# Shaping a minibinder for a Chloroflexota amino acid-binding protein

The surface covered by the binder is built mainly from β-strands. It presents aromatic and aliphatic side chains, interspersed with charged residues and bordered by a glycine-containing loop. It belongs to an amino acid-binding protein from Chloroflexota, and the sequence shown may be a single domain. All structures and binding outcomes here are predictions, unsupported by any affinity measurement.

Target sequence: MAKDFIVDLEDRPGSGATAAEALGKAGINIAGFCALAFGGKAFAHVLVEDATATRSAIEQAGFKVIDEREAVVAEVEDRPGELGKLLRRIAEAGVNLNTAYLAPGGRAVLVGNNLDKLRVAVGASRQRA

Starting binder: DKESSKYADEMLEIFSEMFDNLLEEAKEDGDKEKIELAKEMKKVFDKGASKSEEAREKLASFHDKVMLAAAAGNGKLTYETLLNILKALA

Structure prediction before any mutation:
């Protein structure tokens, strides 16, 4: 099950790399990563498709997991405007998103309050095995 | 309930420092427009943070909404964008 982890990186150079290295050492594949920094603070959104041991690996690296949430992963062409079209479809379906970000391989990570409605709105029926 | 309040408290402490730093950065730049926007951000944030637990929990989603705005094809996060997001949450 895919999860979005919110990680407090502390405003230090290399914190994102340190967190990513710790996950790699624990054998955890980072399927997506998007960091937001402003005003001297930084947060990372880390997508993990197998969340087993992810919280522990991050915490052992010295970082705080602020939250972990189920995520819907949708395919989206990696072209200007394609994520916007997806977001509009979700809005037209009346589904509120908490957040969204792009992941490698033409994917969008979507976090919302109602995962069933979100999955219907994006047309995702199942993740491929 | 207690978990949601604790989460909001943690996030709002971080955001309070963020908004203070944005004002300080604007003052160092000497940019009057940014200073005005940063002051308004702080004002809106402080007012919302003192309203109710529900209001504080809404404000705690600020980082998610900033991430969503960046993902929507606006990779530039301006003071105006941050203020607009903050006003929508407050």
């Amino acid at each position: 099950m895919a999860k979005d982890f919110i990680v407090d990186l502390e405003d230090r150079p290399g914190s994102g790399a340190t967190a990513a290295e710790a996950l790699g050492k624990a054998g955890i594949n980072i399927a997506g990563f998007c960091a937001l920094a402003f005003g001297g603070k930084a947060f990372a959104h880390v997508l993990v498709e197998d969340a087993t041991a992810t919280r522990s690996a991050i915490e052992q690296a010295g970082f705080k997991v602020i939250d972990e949430r189920e995520a819907v992963v949708a395919e989206v062409e990696d072209r200007p405007g394609e994520l916007g079209k997806l977001l509009r479809r979700i809005a037209e379906a009346g589904v509120n998103l908490n957040t969204a970000y792009l992941a490698p391989g033409g994917r969008a990570v979507l976090v919302g309050n109602n995962l069933d409605k979100l999955r219907v709105a994006v047309g995702a029926s199942r993740q491929r095995a | 309930d207690k978990e949601s309040s604790k989460y909001a408290d943690e996030m709002l402490e971080i955001f309070s420092e963020m908004f203070d730093n944005l004002l300080e950065e604007a003052k160092e730049d000497g940019d009057k427009e940014k200073i005005e926007l940063a002051k308004e951000m702080k004002k809106v944030f402080d007012k919302g943070a003192s309203k109710s637990e529900e209001a504080r929990e809404k404000l705690a989603s600020f980082h998610d909404k900033v991430m969503l705005a960046a993902a929507a094809g606006n990779g530039k996060l301006t003071y105006e964008t941050l203020l607009n997001i903050l006003k929508a949450l407050a």

The 90-residue binder approaches chiefly through helices 1 and 3. Each variant is made from, and compared with, the running best.

## 1. Binder positions 10, 18 and 63

With lysine in place of Glu10, valine in place of Met18 and glutamate in place of His63, predicted binding is improved. In helix 1, position 10 trades a salt bridge with target Lys64 for a hydrogen bond to the backbone of target Ile66. The shorter Val18 keeps target Phe38 and Lys41 but no longer reaches Phe43.

In helix 3, His63 lay against target Ile6, whereas Glu63 meets target Phe43 and His45 and hydrogen-bonds to the latter. This polar pairing may outweigh lost packing, including that of binder Met11 on target Phe43 and binder Met67 on target Tyr101, but no swap is isolated. All three enter the running best.

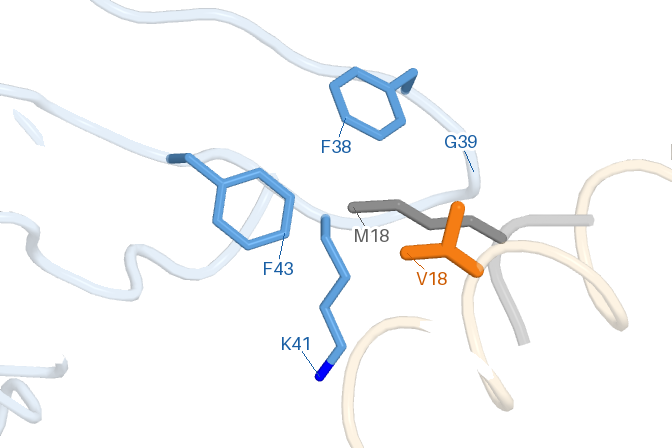
Valine (orange) in place of Met18 (gray), beside target Phe38, Lys41 and Phe43 (blue). Each close-up shows one of several predicted models, with close polar atoms joined by dashes; a bond that most other predictions lack is treated as absent in the text.

## 2. Binder positions 10 and 67

Glutamate in place of Lys10, with leucine in place of Met67, ranks far lower. Lys10 bonded to the target backbone, and Met67 lay against target Cys34, Leu36 and His45. The variant cannot be placed reliably, and the contacts do not explain why: leucine remains hydrophobic, and the starting design accommodated Glu10.

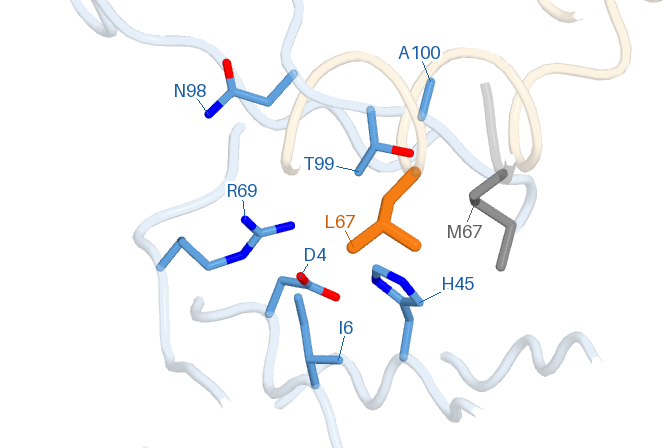
Leucine in place of Met67, overlaid on the earlier pose near target His45 and Thr99.

## 3. Binder positions 11, 63, 68 and 71

This variant has leucine in place of Met11, glutamine in place of Glu63, threonine in place of Leu68 and tryptophan in place of Ala71. Predicted affinity falls sharply, and its position on the target is uncertain. Met11 touched target Ile66, and Leu68 met target Leu87 and Thr99. Threonine offers less hydrophobic surface, glutamine removes the charge beside target His45, and tryptophan may crowd a site that alanine only grazed.

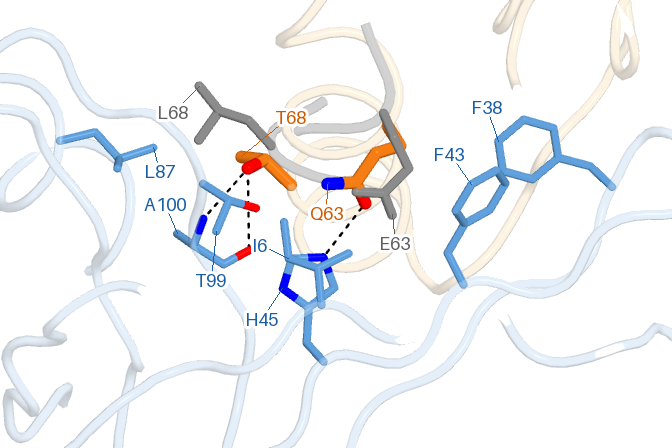
Glutamine in place of Glu63 and threonine in place of Leu68, with target His45, Leu87 and Thr99.

## 4. Binder positions 10 and 63

Phenylalanine in place of Lys10 and tyrosine in place of Glu63 are expected to hurt greatly. No dependable binding arrangement emerges. Both original side chains formed hydrogen bonds, to the target's Ile66 backbone and His45 respectively, and bulky rings may be unable to reproduce them.

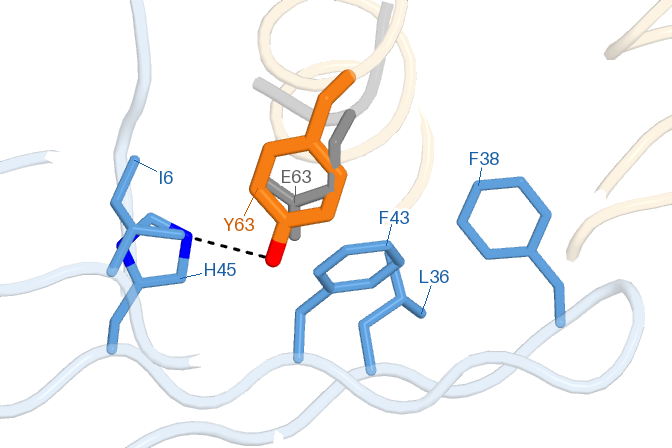
Tyrosine in place of Glu63, with target Phe43 and His45.

## 5. Binder positions 22 and 71

Given glycine in place of Leu22 and serine in place of Ala71, the design is much less likely to bind, by the model. Leu22 rested on the target loop at Gly39, while Ala71 brushed target Leu83 and Ala100. The new interface is unresolved, but glycine removes a packing side chain and could loosen helix 1.

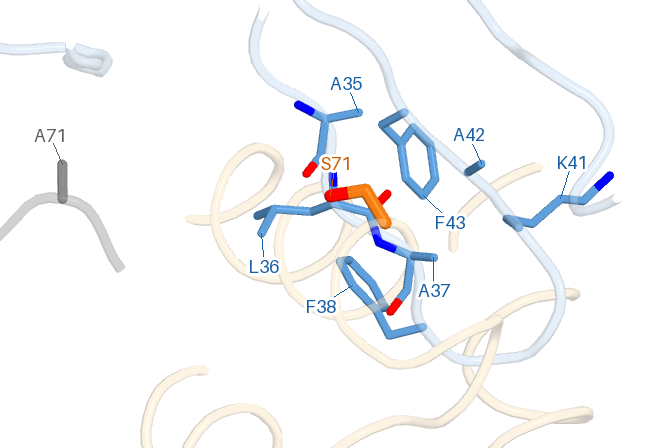
Serine in place of Ala71, overlaid on the earlier pose, with target Leu36 and Phe38.

## 6. Binder positions 63 and 67

With proline in place of Glu63 and leucine in place of Met67, predicted binding is greatly reduced. Both original residues touched target His45, and the model now finds no convincing placement. Proline cannot supply the glutamate's hydrogen bond and may distort helix 3, so the loss need not come from leucine.

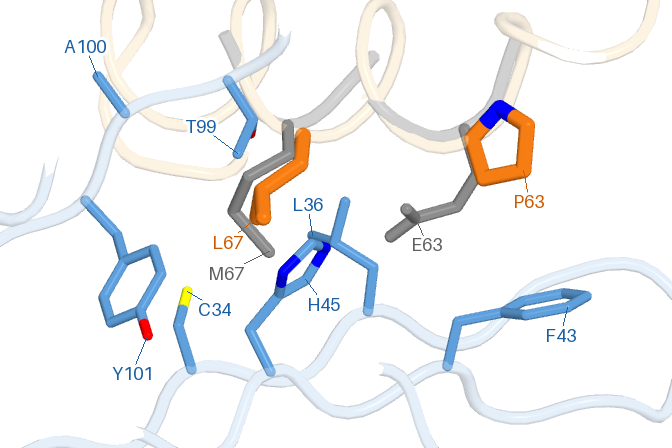
Proline in place of Glu63 and leucine in place of Met67, with target Leu36, Phe43 and His45.

## 7. Binder positions 17, 25 and 65

Tyrosine in place of Glu17, threonine in place of Glu25 and tyrosine in place of Lys65 together rank far lower. Glu17 formed a salt bridge with target Lys41, Lys65 bonded to the backbone of target Leu97, and Glu25 only skimmed the target's glycine loop. Losing the charge pair is a plausible cause, although the variant's own contacts cannot be established.

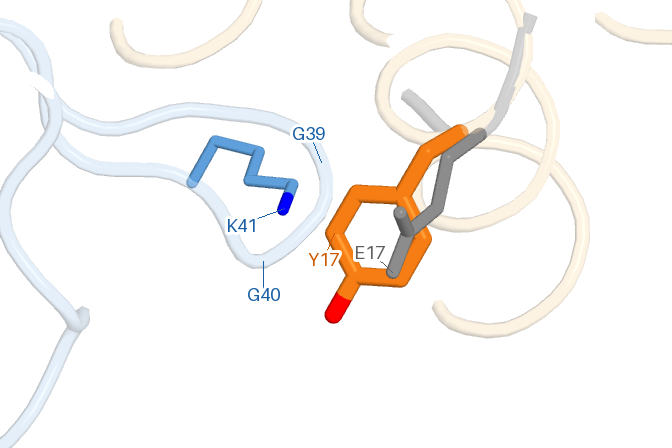
Tyrosine in place of Glu17, overlaid on the earlier pose beside target Gly39, Gly40 and Lys41.

## 8. Binder positions 7, 14, 15 and 37

The swaps are arginine in place of Tyr7, valine in place of Ile14, leucine in place of Phe15 and asparagine in place of Leu37. Predicted affinity falls steeply, leaving no trustworthy complex. Tyr7 lay against target Asp67, and Ile14 and Phe15 against target Phe43. Leu37, in helix 2, had no lasting target contact, so a polar residue there might act through the binder's fold.

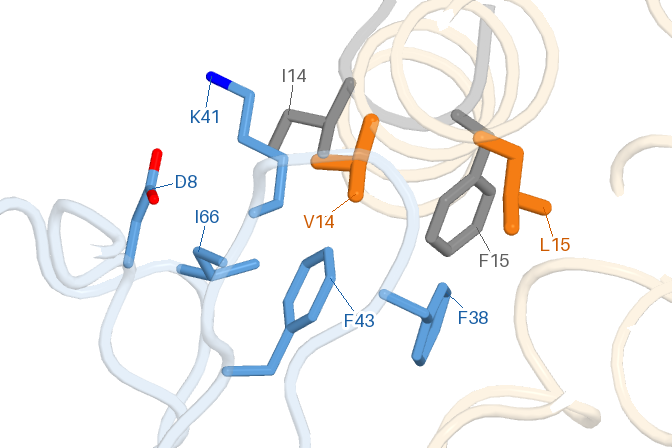
Valine in place of Ile14 and leucine in place of Phe15, overlaid on the earlier pose near target Phe43.

## 9. Binder positions 7, 17, 18 and 70

Combining phenylalanine in place of Tyr7, arginine in place of Glu17, histidine in place of Val18 and asparagine in place of Ala70 is expected to hurt badly. The binder's placement becomes uncertain. Arginine could repel target Lys41, which Glu17 attracted, and histidine may fit poorly where Val18 met target Phe38. The other swaps alter packing on target Asp67 and a faint contact with target Leu36.

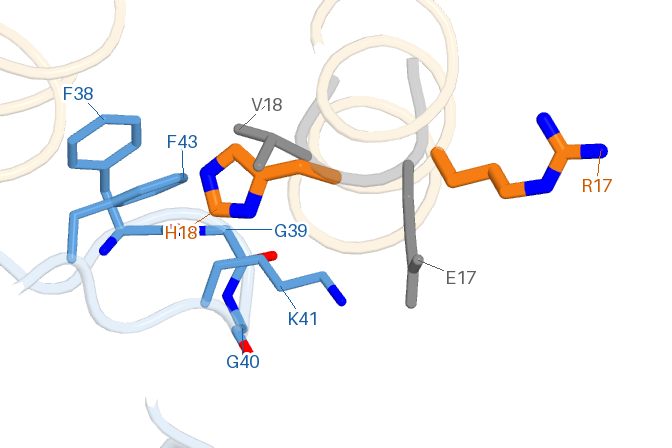
Arginine in place of Glu17 and histidine in place of Val18, overlaid on the earlier pose near target Phe38 and Lys41.

## 10. Binder positions 17 and 64

Leucine in place of Glu17, with glutamate in place of Asp64, makes binding far less likely, by the model, and no clear docking survives. Leucine cannot pair with the charge of target Lys41. Asp64 formed a salt bridge with target Arg69 and a backbone hydrogen bond to target Thr99; glutamate keeps the charge but may be too long.

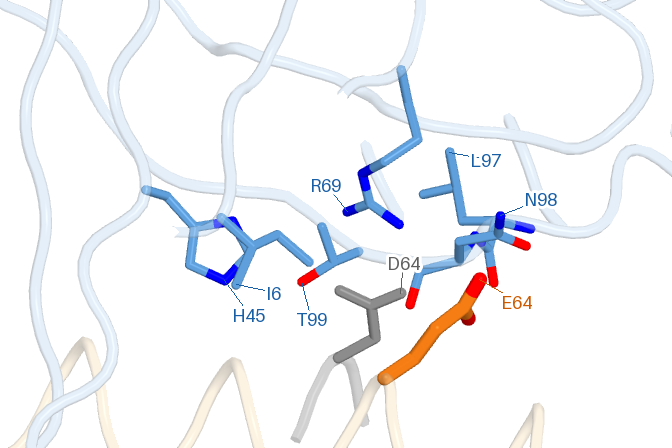
Glutamate in place of Asp64, overlaid on the earlier pose near target Arg69, Asn98 and Thr99.

## 11. Binder positions 14, 15, 67 and 71

With proline in place of Ile14, leucine in place of Phe15, leucine in place of Met67 and glutamine in place of Ala71, predicted affinity rises sharply. In helix 1, Pro14 keeps target Phe43 but gives up target Lys41 and Ile66, and Leu15 only grazes Phe43. Binder Met11 regains that ring.

In helix 3, Leu67 keeps target Leu36 and His45 and exchanges Cys34 for Tyr101. Gln71 also reaches target Tyr101, and binder Leu68 adds target Ala100. Better coverage of this strand may explain the gain, despite binder Val66 losing target Phe38 and binder Lys10 nearing the like-charged target Arg55. Leu15 and Leu67 both appeared in lower-ranked variants, so their company evidently matters. All four swaps are carried forward.

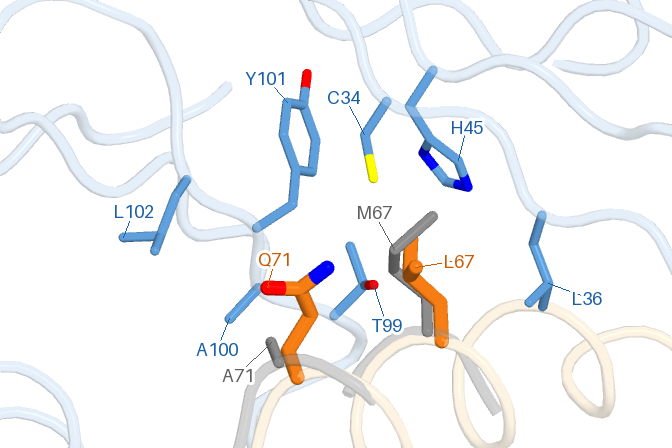
Leucine in place of Met67 and glutamine in place of Ala71, with target Leu36, His45 and Tyr101.

## 12. Binder positions 66 and 88

Alanine in place of Val66 and serine in place of Ala88 give a design that ranks higher. Valine pressed against target Leu36, whereas alanine only brushes Leu36 and Phe38. Position 88, in helix 4, makes no steady target contact either way. Binder Leu82 now reaches target Phe38, perhaps because the smaller residue at 66 lets helix 4 approach. This variant becomes the running best.

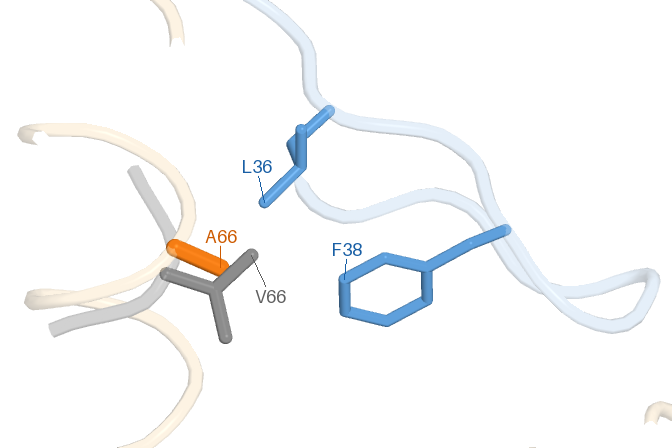
Alanine in place of Val66, with target Leu36 and Phe38.

## 13. Binder positions 7, 18, 25 and 68

Here the binder has arginine in place of Tyr7, asparagine in place of Val18, histidine in place of Glu25 and phenylalanine in place of Leu68. Predicted binding is severely reduced, with no reliable orientation. Arginine and asparagine put polar groups where Tyr7 met target Ile66 and Val18 met target Phe38. Phenylalanine may also be too bulky beside target Thr99 and Ala100.

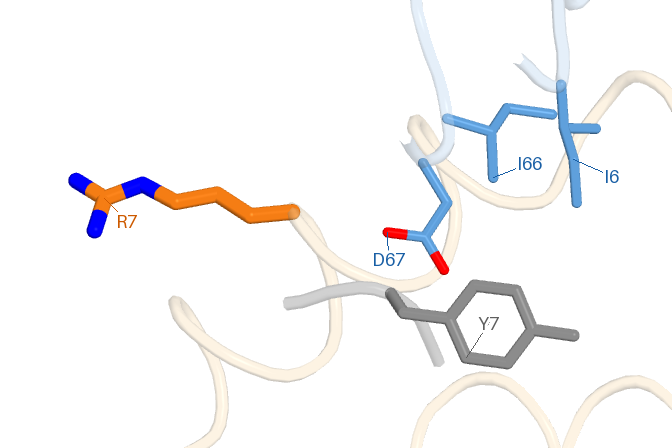
Arginine in place of Tyr7, overlaid on the earlier pose near target Ile66 and Asp67.

## 14. Binder positions 7, 64, 66 and 67

Tryptophan in place of Tyr7, arginine in place of Asp64, isoleucine in place of Ala66 and alanine in place of Leu67 rank far lower. Trp7 adds contact with target Arg69, and Ile66 packs more fully on target Leu36 and Phe38. Arg64 forms a salt bridge with target Asp67, but sits close to the like-charged Arg69, formerly the aspartate's partner. Ala67 loses target His45 and Tyr101, and binder Lys65 loses its bond to target Leu97. Repulsion and lost packing probably outweigh the additions.

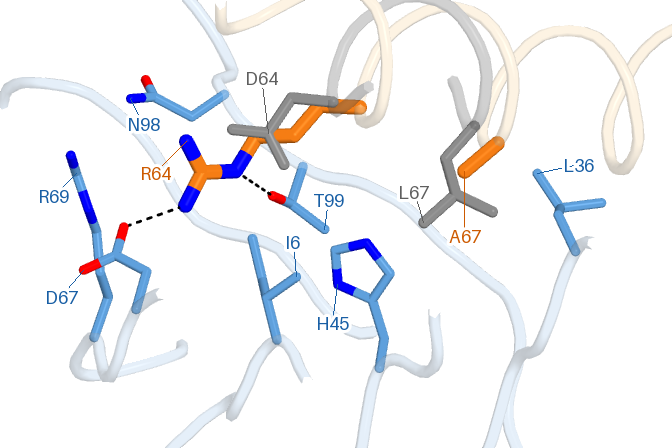
Arginine in place of Asp64 and alanine in place of Leu67, with target Leu36, His45, Asp67 and Arg69.

## 15. Binder positions 10 and 68

Arginine in place of Lys10 and glutamate in place of Leu68 are expected to hurt substantially, and the complex is poorly defined. Lys10 lay against target Lys64 and Ile66, near Arg55, and arginine retains its positive charge. Glutamate may be the costlier swap, since it risks burying a charge where leucine covered target Thr99 and Ala100.

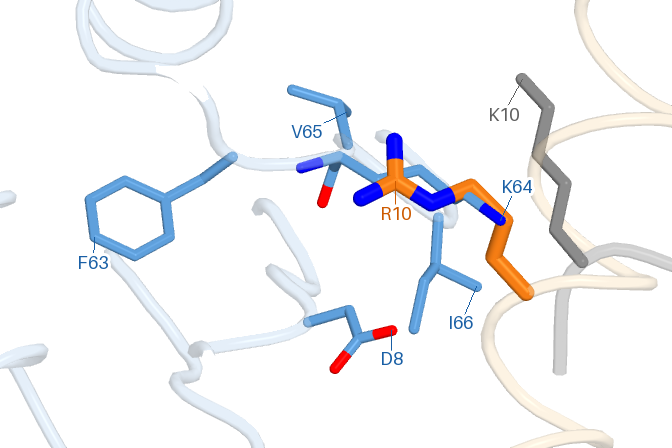
Arginine in place of Lys10, overlaid on the earlier pose near target Lys64 and Ile66.

## 16. Binder positions 62 and 77

With tyrosine in place of Phe62 and isoleucine in place of Leu77, predicted affinity falls markedly and the model cannot place the binder securely. Phe62 touched target Phe38, and the loop residue Leu77 touched target Leu36. An added hydroxyl or altered branching might disturb a close fit, but the contacts do not explain so large an effect.

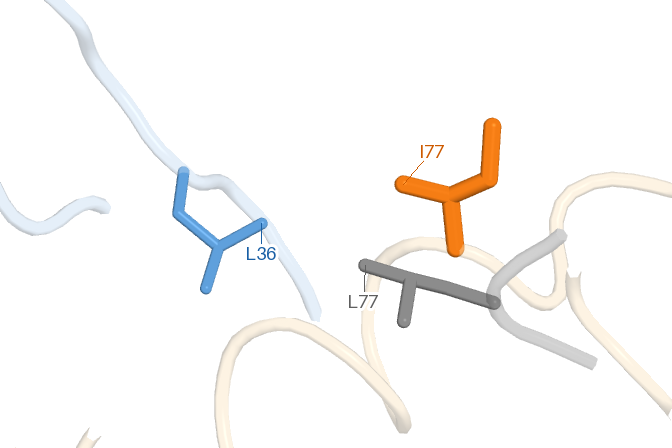
Isoleucine in place of Leu77, overlaid on the earlier pose beside target Leu36.

## The resulting design

Variant 12 is the best overall. It ranks far above the start, and its interface is predicted with confidence. It carries Lys10, Pro14, Leu15, Val18, Glu63, Ala66, Leu67, Gln71 and Ser88.

Final binder: DKESSKYADKMLEPLSEVFDNLLEEAKEDGDKEKIELAKEMKKVFDKGASKSEEAREKLASFEDKALLAAQAGNGKLTYETLLNILKSLA

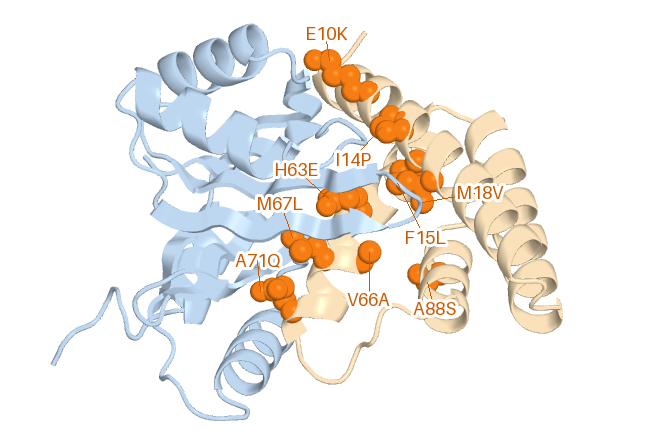
The final complex, with the target pale blue, the binder pale orange and side chains that differ from the start as orange spheres.

## What the predictions favor

Because swaps always came in groups, preferences at single positions remain inferences. The predictions favor nonpolar cover for the target's Leu36, Phe38 and Phe43, supplied by binder Met11, Pro14, Leu15, Val18, Phe62, Leu67, Leu77 and Leu82, with a small residue at 66. Binder Tyr7 and Lys10 cover target Ile66. Along the target strand from Thr99 to Leu102, the favored combination is leucine at binder 67 and 68 with glutamine at 71, which in the final model also hydrogen-bonds to the Leu102 backbone.

The polar anchors are binder Glu17 for target Lys41, Glu63 for His45 and Asp64 for Arg69, while binder Asn21 and Lys65 bond to the target backbone at Gly39 and Leu97. The predictions argue against removing or reversing those acidic charges, replacing Leu68 with a polar or aromatic residue, or stripping the side chains at binder 22 and 67.